Student: The target is a MarR family DNA-binding transcriptional regulator from Aurantimonadaceae: MSSSAQQPNISAAASPQSRAFVPSLVNIMKSGRALITLRLAEIGLHSGQDHLLVALDPNGAPQLVSQLAEATGVRASTTSKMLDRLELKGLVTRRSDGPDRRHTMVSLTPEGIALRAEVETLWENVEAYIMRGCADGEEEDVRHAASRLDALMTERLRRLR

The starting binder is a nanobody: QVQLQESGGGLVQAGGSLRLSCAASGSTEDFLIFGWYRQAPGKEREFVAAIGRGGGTAYADSVKGRFTISRDNAKNTVYLQMNSLKPEDTAVYYCAVGLGWLSSGKYWGQGTQVTVSS

Backbone model:
Amino acid sequence: MSSSAQQPNISAAASPQSRAFVPSLVNIMKSGRALITLRLAEIGLHSGQDHLLVALDPNGAPQLVSQLAEATGVRASTTSKMLDRLELKGLVTRRSDGPDRRHTMVSLTPEGIALRAEVETLWENVEAYIMRGCADGEEEDVRHAASRLDALMTERLRRLR
Amino acid sequence: QVQLQESGGGLVQAGGSLRLSCAASGSTEDFLIFGWYRQAPGKEREFVAAIGRGGGTAYADSVKGRFTISRDNAKNTVYLQMNSLKPEDTAVYYCAVGLGWLSSGKYWGQGTQVTVSS
């Protein structure tokens, strides 16, 4: 990614051609997942398990499965299937007072807490790798833009549900 | 088919230190998580520490600041450095490992005795 050197003249020059917004978002999603997936394989995780692990409380406090589905933006049925896989690995436990899934609580096991910390480190390393391409001071702008995009898109998705 | 070999247990005075080791073999190189657990006579087995393949750790509150878990991925070996030992740390210490992607079980070592005298 080129830095501000692409704008040597700051006078009233014509605005640079902007890239189309939606195609850029699609590429960002694909590239981001690609960068993460290769590293997840090295620690024995499948795509999506990282997001679910990080959404769980880092101290192992119980949470509702419905809250996890909302936090991750994934359907409850998909969340439940992912939790099945994590439970088989000994990374989470679930507690329910019967078949009422609205009250199923889930928490990280101690092993899950360790692996969650590993995922956070993995995410930090991917971030550092991406940010190598930034000019001085550009990192803050990129982080702010990503945060704003996340908030904007999350709100629009909420209105469609 | 996974085998775990613990070593390093023994008798030590309160305030002393021990280092436990556990070497894993008999499987591919997908040893995802190593853990240490302990069981005192008449008590349930309890979690002590765990470490993931990339170095992420978790500790029981009772051992934080005194115990350090580490691993050598090339040797498939996990270590537990136990400092400032107390009589209540007396237990059989077990190594456990969780395997990768589709494995669901844990494999357990036979245990090594740690005895801390007052």

Where does it sit?

Tutor: On the target's Ala41 to His46, Leu88 to Leu91 and helical stretch from Pro110 to Thr121. These structures and all changes in binding are computed, with nothing measured. Numbering runs sequentially along each chain, without an antibody scheme.

Student: Round one is Ala58Leu/Trp101His/Lys106Tyr. The binder's Ala58 rests on the target's Ile113 and Ala114, Trp101 lies against His46 with a backbone hydrogen bond to Lys89, and Lys106 forms a salt bridge with Glu111. What happens?

Tutor: It underperforms in silico, with no reliable placement on the target. Losing the charge pair could hurt, but the three mutations cannot be separated.

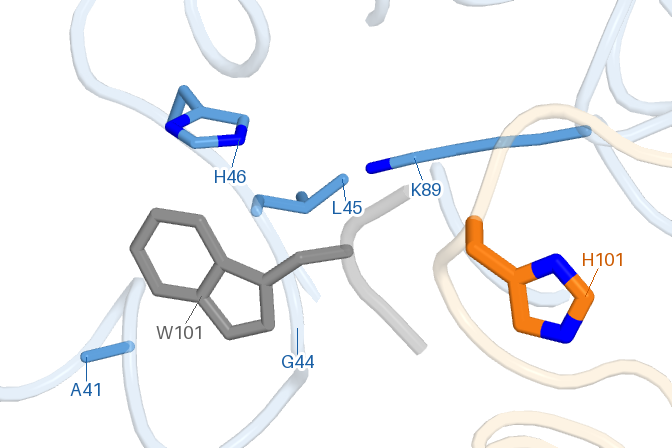
Trp101His overlaid on the earlier pose near His46 and Lys89, with the old side chain gray, the new one orange and target residues blue. Dashes in these pictures mark polar contacts in a single prediction; the description keeps to bonds found in a majority of the models.

Student: And Leu32Ser/Leu102Val? In CDR1, Leu32 contacts the target's Leu115, while CDR3's Leu102 has no lasting partner.

Tutor: Predicted affinity falls, and the pose becomes uncertain. Serine may be too small and polar for Leu115, though Val102 could contribute.

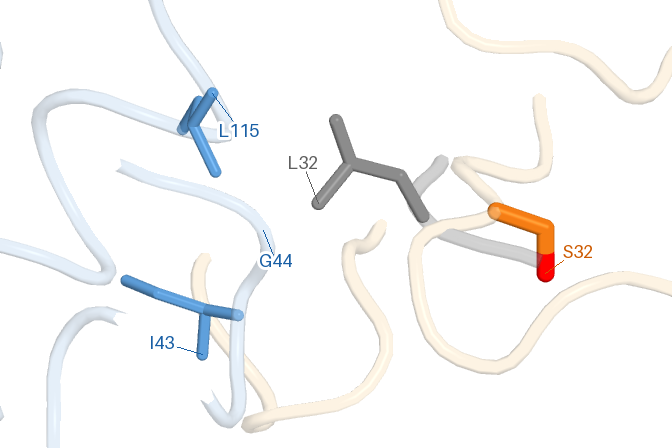
Leu32Ser beside the target's Ile43, Gly44 and Leu115.

Student: What about Ala50Met/Leu102Val, where CDR2's Ala50 sits against the target's Glu111?

Tutor: This also underperforms in silico, without a dependable pose. Methionine might crowd Glu111, but both pairs share Val102, so the cause stays open.

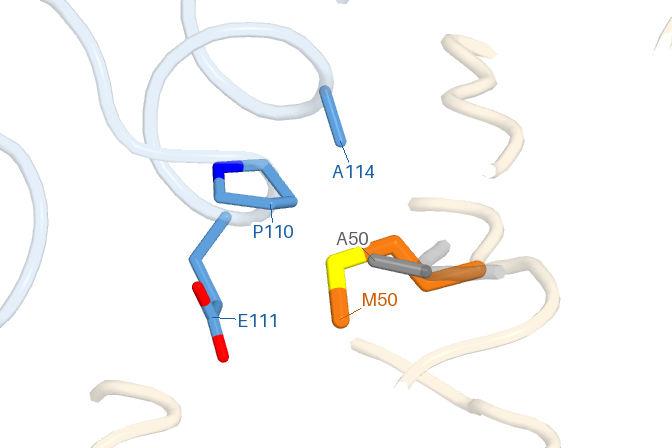
Ala50Met near the target's Pro110, Glu111 and Ala114.

Student: Round four is Gly54Ser. This CDR2 glycine hydrogen-bonds through its backbone to the target's Glu118.

Tutor: Predicted affinity drops, and no clear binding mode emerges. Serine could make the same bond, so perhaps the loop prefers glycine's backbone freedom.

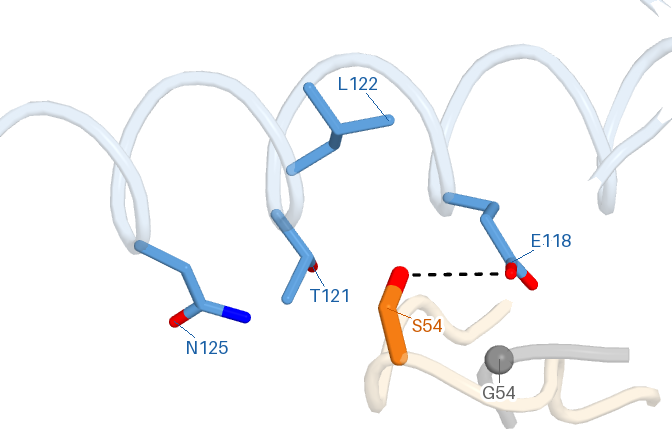
Gly54Ser with the target's Glu118, Thr121, Leu122 and Asn125.

Student: How does Gly98Ile fare? That CDR3 glycine makes no consistent contact.

Tutor: It outperforms the start in silico and becomes the current lead. Ile98 nestles against the target's Lys89, Gly90 and Glu111, and the binder's Tyr37 now presses on Glu111 too. The branched side chain probably fills a gap, since even charged residues offer nonpolar stems to lean on.

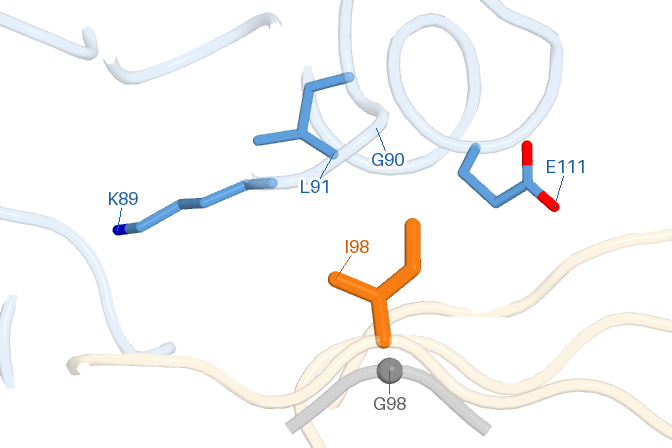
Gly98Ile among the target's Lys89, Gly90, Leu91 and Glu111.

Student: Next is Ser104Gly, at a CDR3 serine resting on the target's Leu88.

Tutor: Against the current lead, predicted affinity falls. Glycine only grazes Leu88 and Lys89, and Tyr37 loses its packing on Glu111. The serine may help seat the loop.

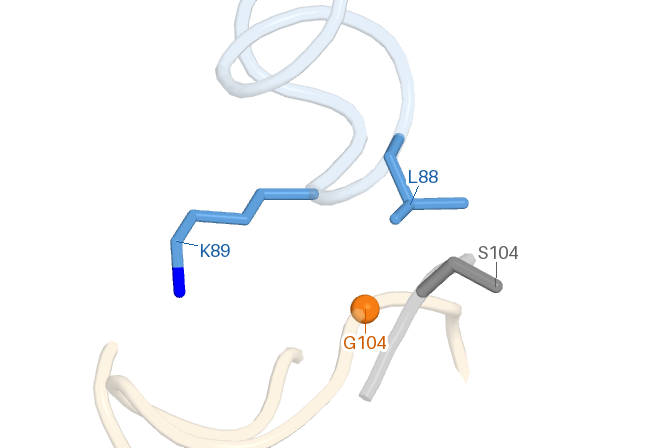
Ser104Gly near the target's Leu88 and Lys89.

Student: Round seven is Ile33Val/Arg53Ser/Ile98Val. CDR1's Ile33 meets the target's Glu111 and Leu115, CDR2's Arg53 skims Ala41 to Gly44 and Glu118, and Ile98 has the contacts just described.

Tutor: The trio underperforms in silico. Ser53 makes a backbone hydrogen bond to Glu118, but Val33 loses Leu115 and Val98 loses Gly90. The binder's Leu32 also leaves Gly44, and Ala50 leaves Glu111. Shortening several side chains together plausibly loosens the fit.

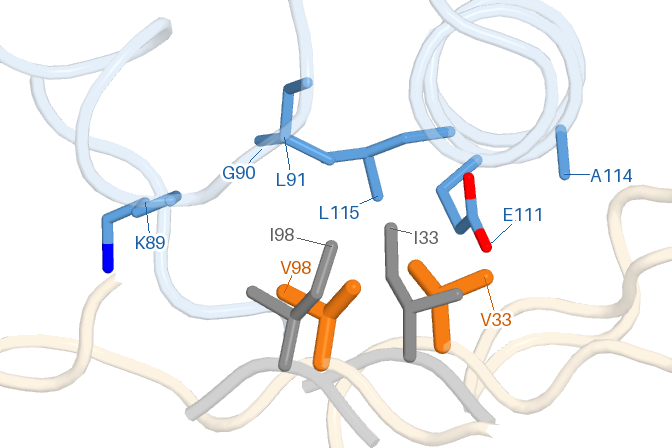
Ile98Val and Ile33Val near the target's Lys89, Gly90, Glu111 and Leu115.

Student: What of Gly52Ala, where the CDR2 glycine only brushes the target's Glu118?

Tutor: Predicted affinity is essentially unchanged, so Gly52 stays. The methyl group reaches Leu115 and Glu118, but Leu32 loses Gly44, Ile98 loses Gly90, and the binder's Gly56 loses its backbone bond to Glu118. Gains and losses seem to cancel.

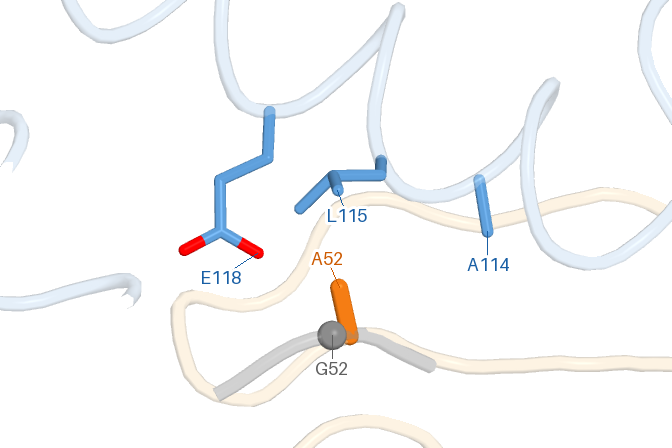
Gly52Ala beside the target's Ala114, Leu115 and Glu118.

Student: Then comes Leu32Tyr/Arg53Lys/Ala58Leu. Leu32 lies on the target's Gly44 and Leu115, Arg53 has only glancing contacts, and Ala58 meets Ile113 and Ala114.

Tutor: Predicted affinity falls sharply, with no trustworthy pose. The extra bulk at 32 or 58 may not fit, though neither is isolated.

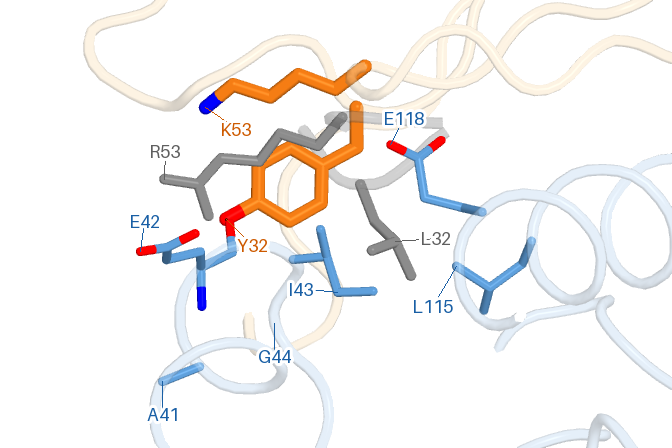
Leu32Tyr and Arg53Lys near the target's Ala41 to Gly44, Leu115 and Glu118.

Student: Round ten is Ile51Ser/Gly54Ser/Ala58Thr, all in CDR2. Ile51 has no stable target contact, Gly54 bonds to Glu118, and Ala58 touches Ile113 and Ala114.

Tutor: It underperforms badly in silico and finds no settled position. Ser54 is already unfavorable alone, and replacing Ile51 might weaken the nanobody's own core.

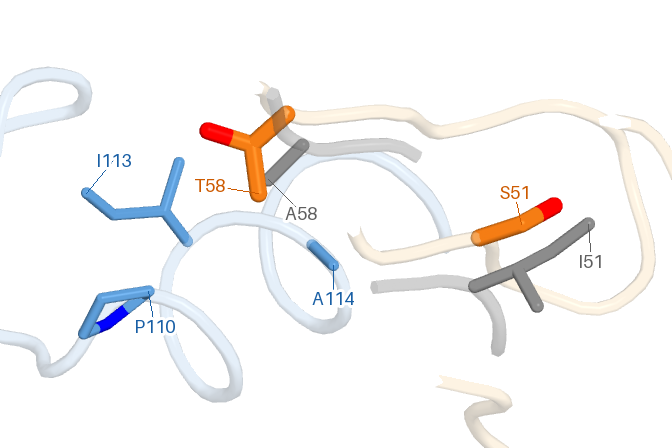
Ala58Thr and Ile51Ser with the target's Pro110, Ile113 and Ala114.

Student: And Ile33Val/Gly100Lys/Leu102Gly? Ile33 contacts the target's Glu111 and Leu115, CDR3's Gly100 has a backbone hydrogen bond to Lys89, and Leu102 holds nothing steadily.

Tutor: Predicted affinity rises, making this the current lead. Lys100 keeps the Lys89 bond, lies along Glu42 and Gly44, and hydrogen-bonds to Ala41's backbone. Val33 retains only Glu111, and Gly102 grazes Lys89. The binder's Trp101 gains Ala41 and Leu32 trades Gly44 for Ile43, while Tyr37 and Ala50 lose packing on Glu111.

Lysine's long reach and positive tip should suit exposed carbonyls near a glutamate, but it shares the credit with the other mutations.

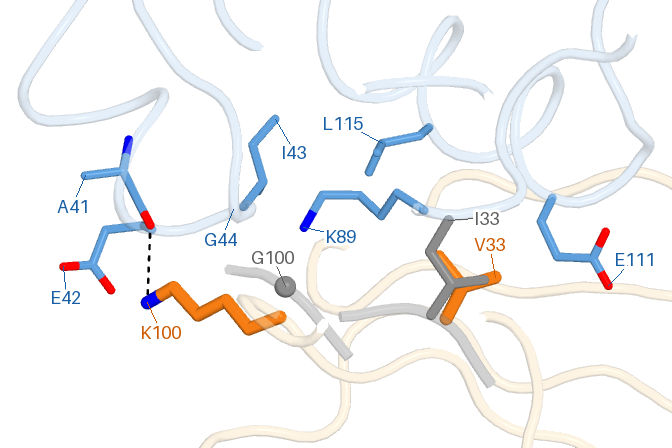
Gly100Lys and Ile33Val with the target's Ala41 to Gly44, Lys89, Glu111 and Leu115.

Student: Round twelve is Gly56Lys, at a CDR2 glycine whose backbone bonds to the target's Glu118.

Tutor: It roughly ties the current lead in silico and is not kept. Lys56 preserves the bond and rests on Ala117 and Glu118, so there is apparently room for it, but added contact brings no clear benefit.

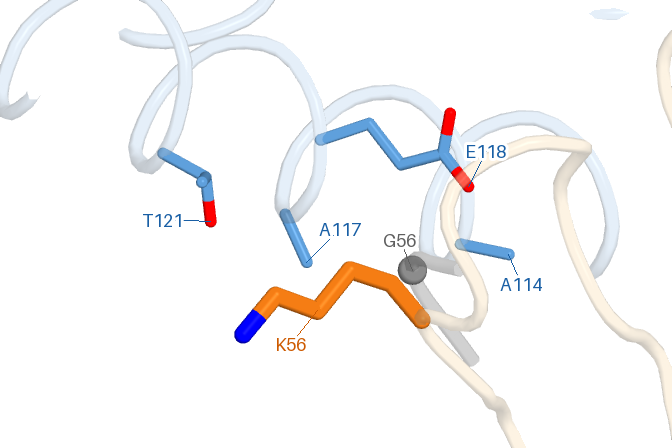
Gly56Lys beside the target's Ala114, Ala117, Glu118 and Thr121.

Student: What about Gly54Phe/Trp101Arg? Gly54 bonds to the target's Glu118, and Trp101 covers Ala41, Gly44 and His46.

Tutor: Down goes predicted affinity. Phe54 keeps the backbone bond and touches Glu42, Ile43 and Glu118, so a large side chain can fit there. Arg101 abandons the tryptophan's patch and just brushes Lys89. Losing that broad ring is a plausible cause, though Phe54 may also carry a cost.

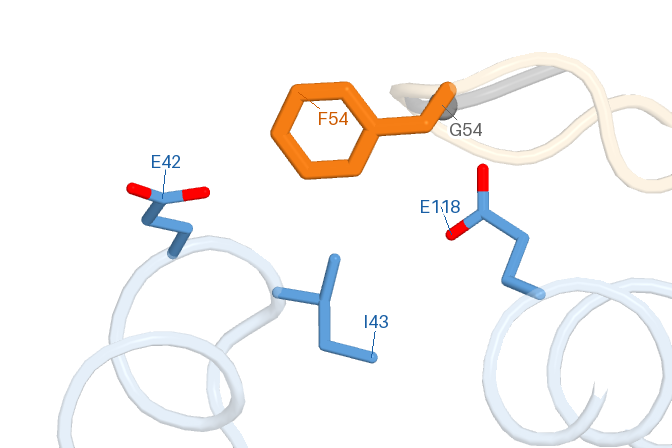
Gly54Phe near the target's Glu42, Ile43 and Glu118.

Student: Round fourteen is Val33His/Ile98Ser. Both original residues lean on the target's Glu111, and Ile98 also meets Gly90.

Tutor: Predicted affinity falls steeply, and the complex cannot be placed with confidence. Polar replacements probably undo the nonpolar packing around Glu111.

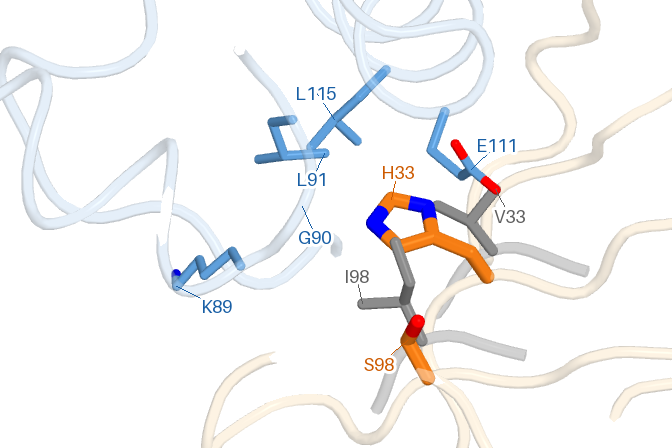
Val33His and Ile98Ser near the target's Lys89, Gly90, Glu111 and Leu115.

Student: How about Gly56Ile/Ala58Met/Gly105Lys? Gly56 bonds to the target's Glu118, Ala58 sits on Ile113 and Ala114, and CDR3's Gly105 lightly touches Leu88 and Lys89.

Tutor: It underperforms by a wide margin in silico, lacking a credible pose. Crowding at 56 or 58, or repulsion between Lys105 and the target's Lys89, are possible explanations.

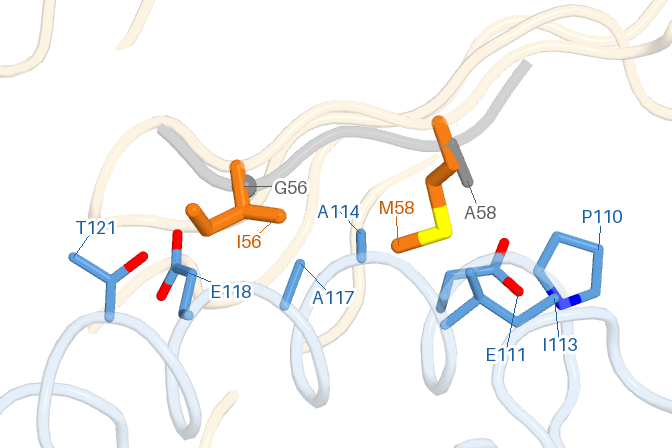
Ala58Met and Gly56Ile overlaid on the earlier pose near the target's Ile113, Ala114, Ala117 and Glu118.

Student: Round sixteen is Gly56Lys/Ala58Asn, again replacing the glycine bonded to the target's Glu118 and the alanine on Ile113 and Ala114.

Tutor: The pair outperforms the current lead in silico and is kept. Lys56 makes its earlier contacts and adds a hydrogen bond to Thr121. Asn58 stays on Ile113 and hydrogen-bonds to Pro110's backbone, while Tyr37 regains its packing on Glu111. Since Lys56 alone changes little, Asn58 appears to make the difference, perhaps by anchoring the loop with its amide, though it may need the lysine alongside.

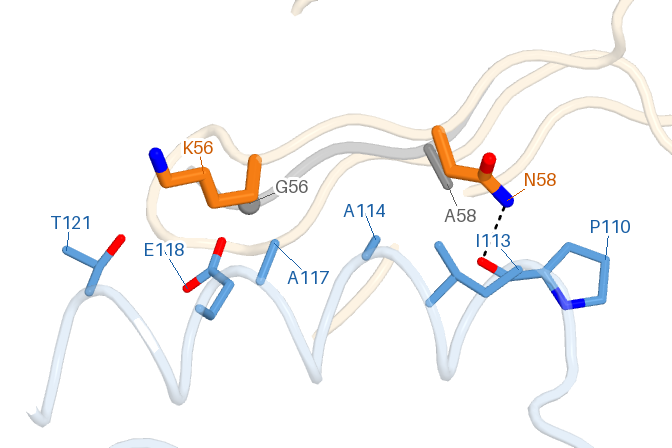
Gly56Lys and Ala58Asn with the target's Pro110, Ile113, Ala117, Glu118 and Thr121.

Student: Which design comes out best overall?

Tutor: That one, carrying Ile33Val/Gly56Lys/Ala58Asn/Gly98Ile/Gly100Lys/Leu102Gly. Its modelled interface is confident, and its predicted affinity is far above the start's: QVQLQESGGGLVQAGGSLRLSCAASGSTEDFLVFGWYRQAPGKEREFVAAIGRGGKTNYADSVKGRFTISRDNAKNTVYLQMNSLKPEDTAVYYCAVILKWGSSGKYWGQGTQVTVSS

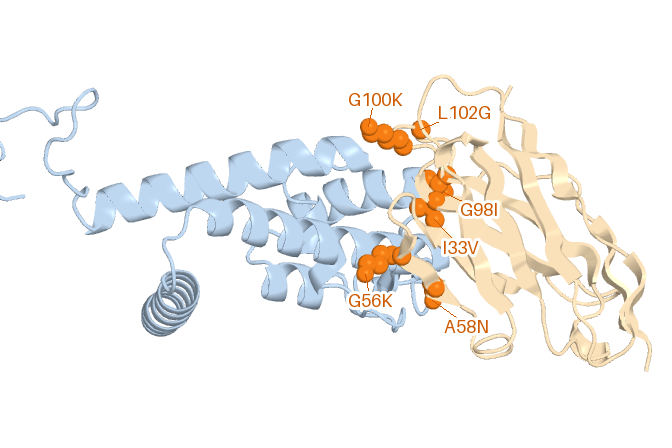
The final complex, with the target pale blue, the binder pale orange and side chains that differ from the start as orange spheres.

Student: So what does this target want from a binder?

Tutor: The predictions favor enclosing the target's Glu111 with nonpolar Ile98 and Val33, a hydrogen bond from Tyr37 and a salt bridge from Lys106. Ile98 is the clearest single gain. The target's Glu118 takes backbone hydrogen bonds from binder positions 53 to 56, with glycine preferred at 54. Beside these, a compact amide at 58 reaches the target's Pro110, which the binder's Phe47 also covers, and Lys56 reaches Thr121.

Across the target's Ala41 to His46, the favored design uses leucine at 32, a long, positive lysine at 100 and an aromatic tryptophan at 101, while Ser104 is worth keeping near Leu88.

The predictions discourage serine at 54 and glycine at 104. Less certainly, because these come only in combinations, they disfavor leucine, methionine or threonine at 58, polar residues at 33 and 98, and replacing Leu32, Trp101 or Lys106.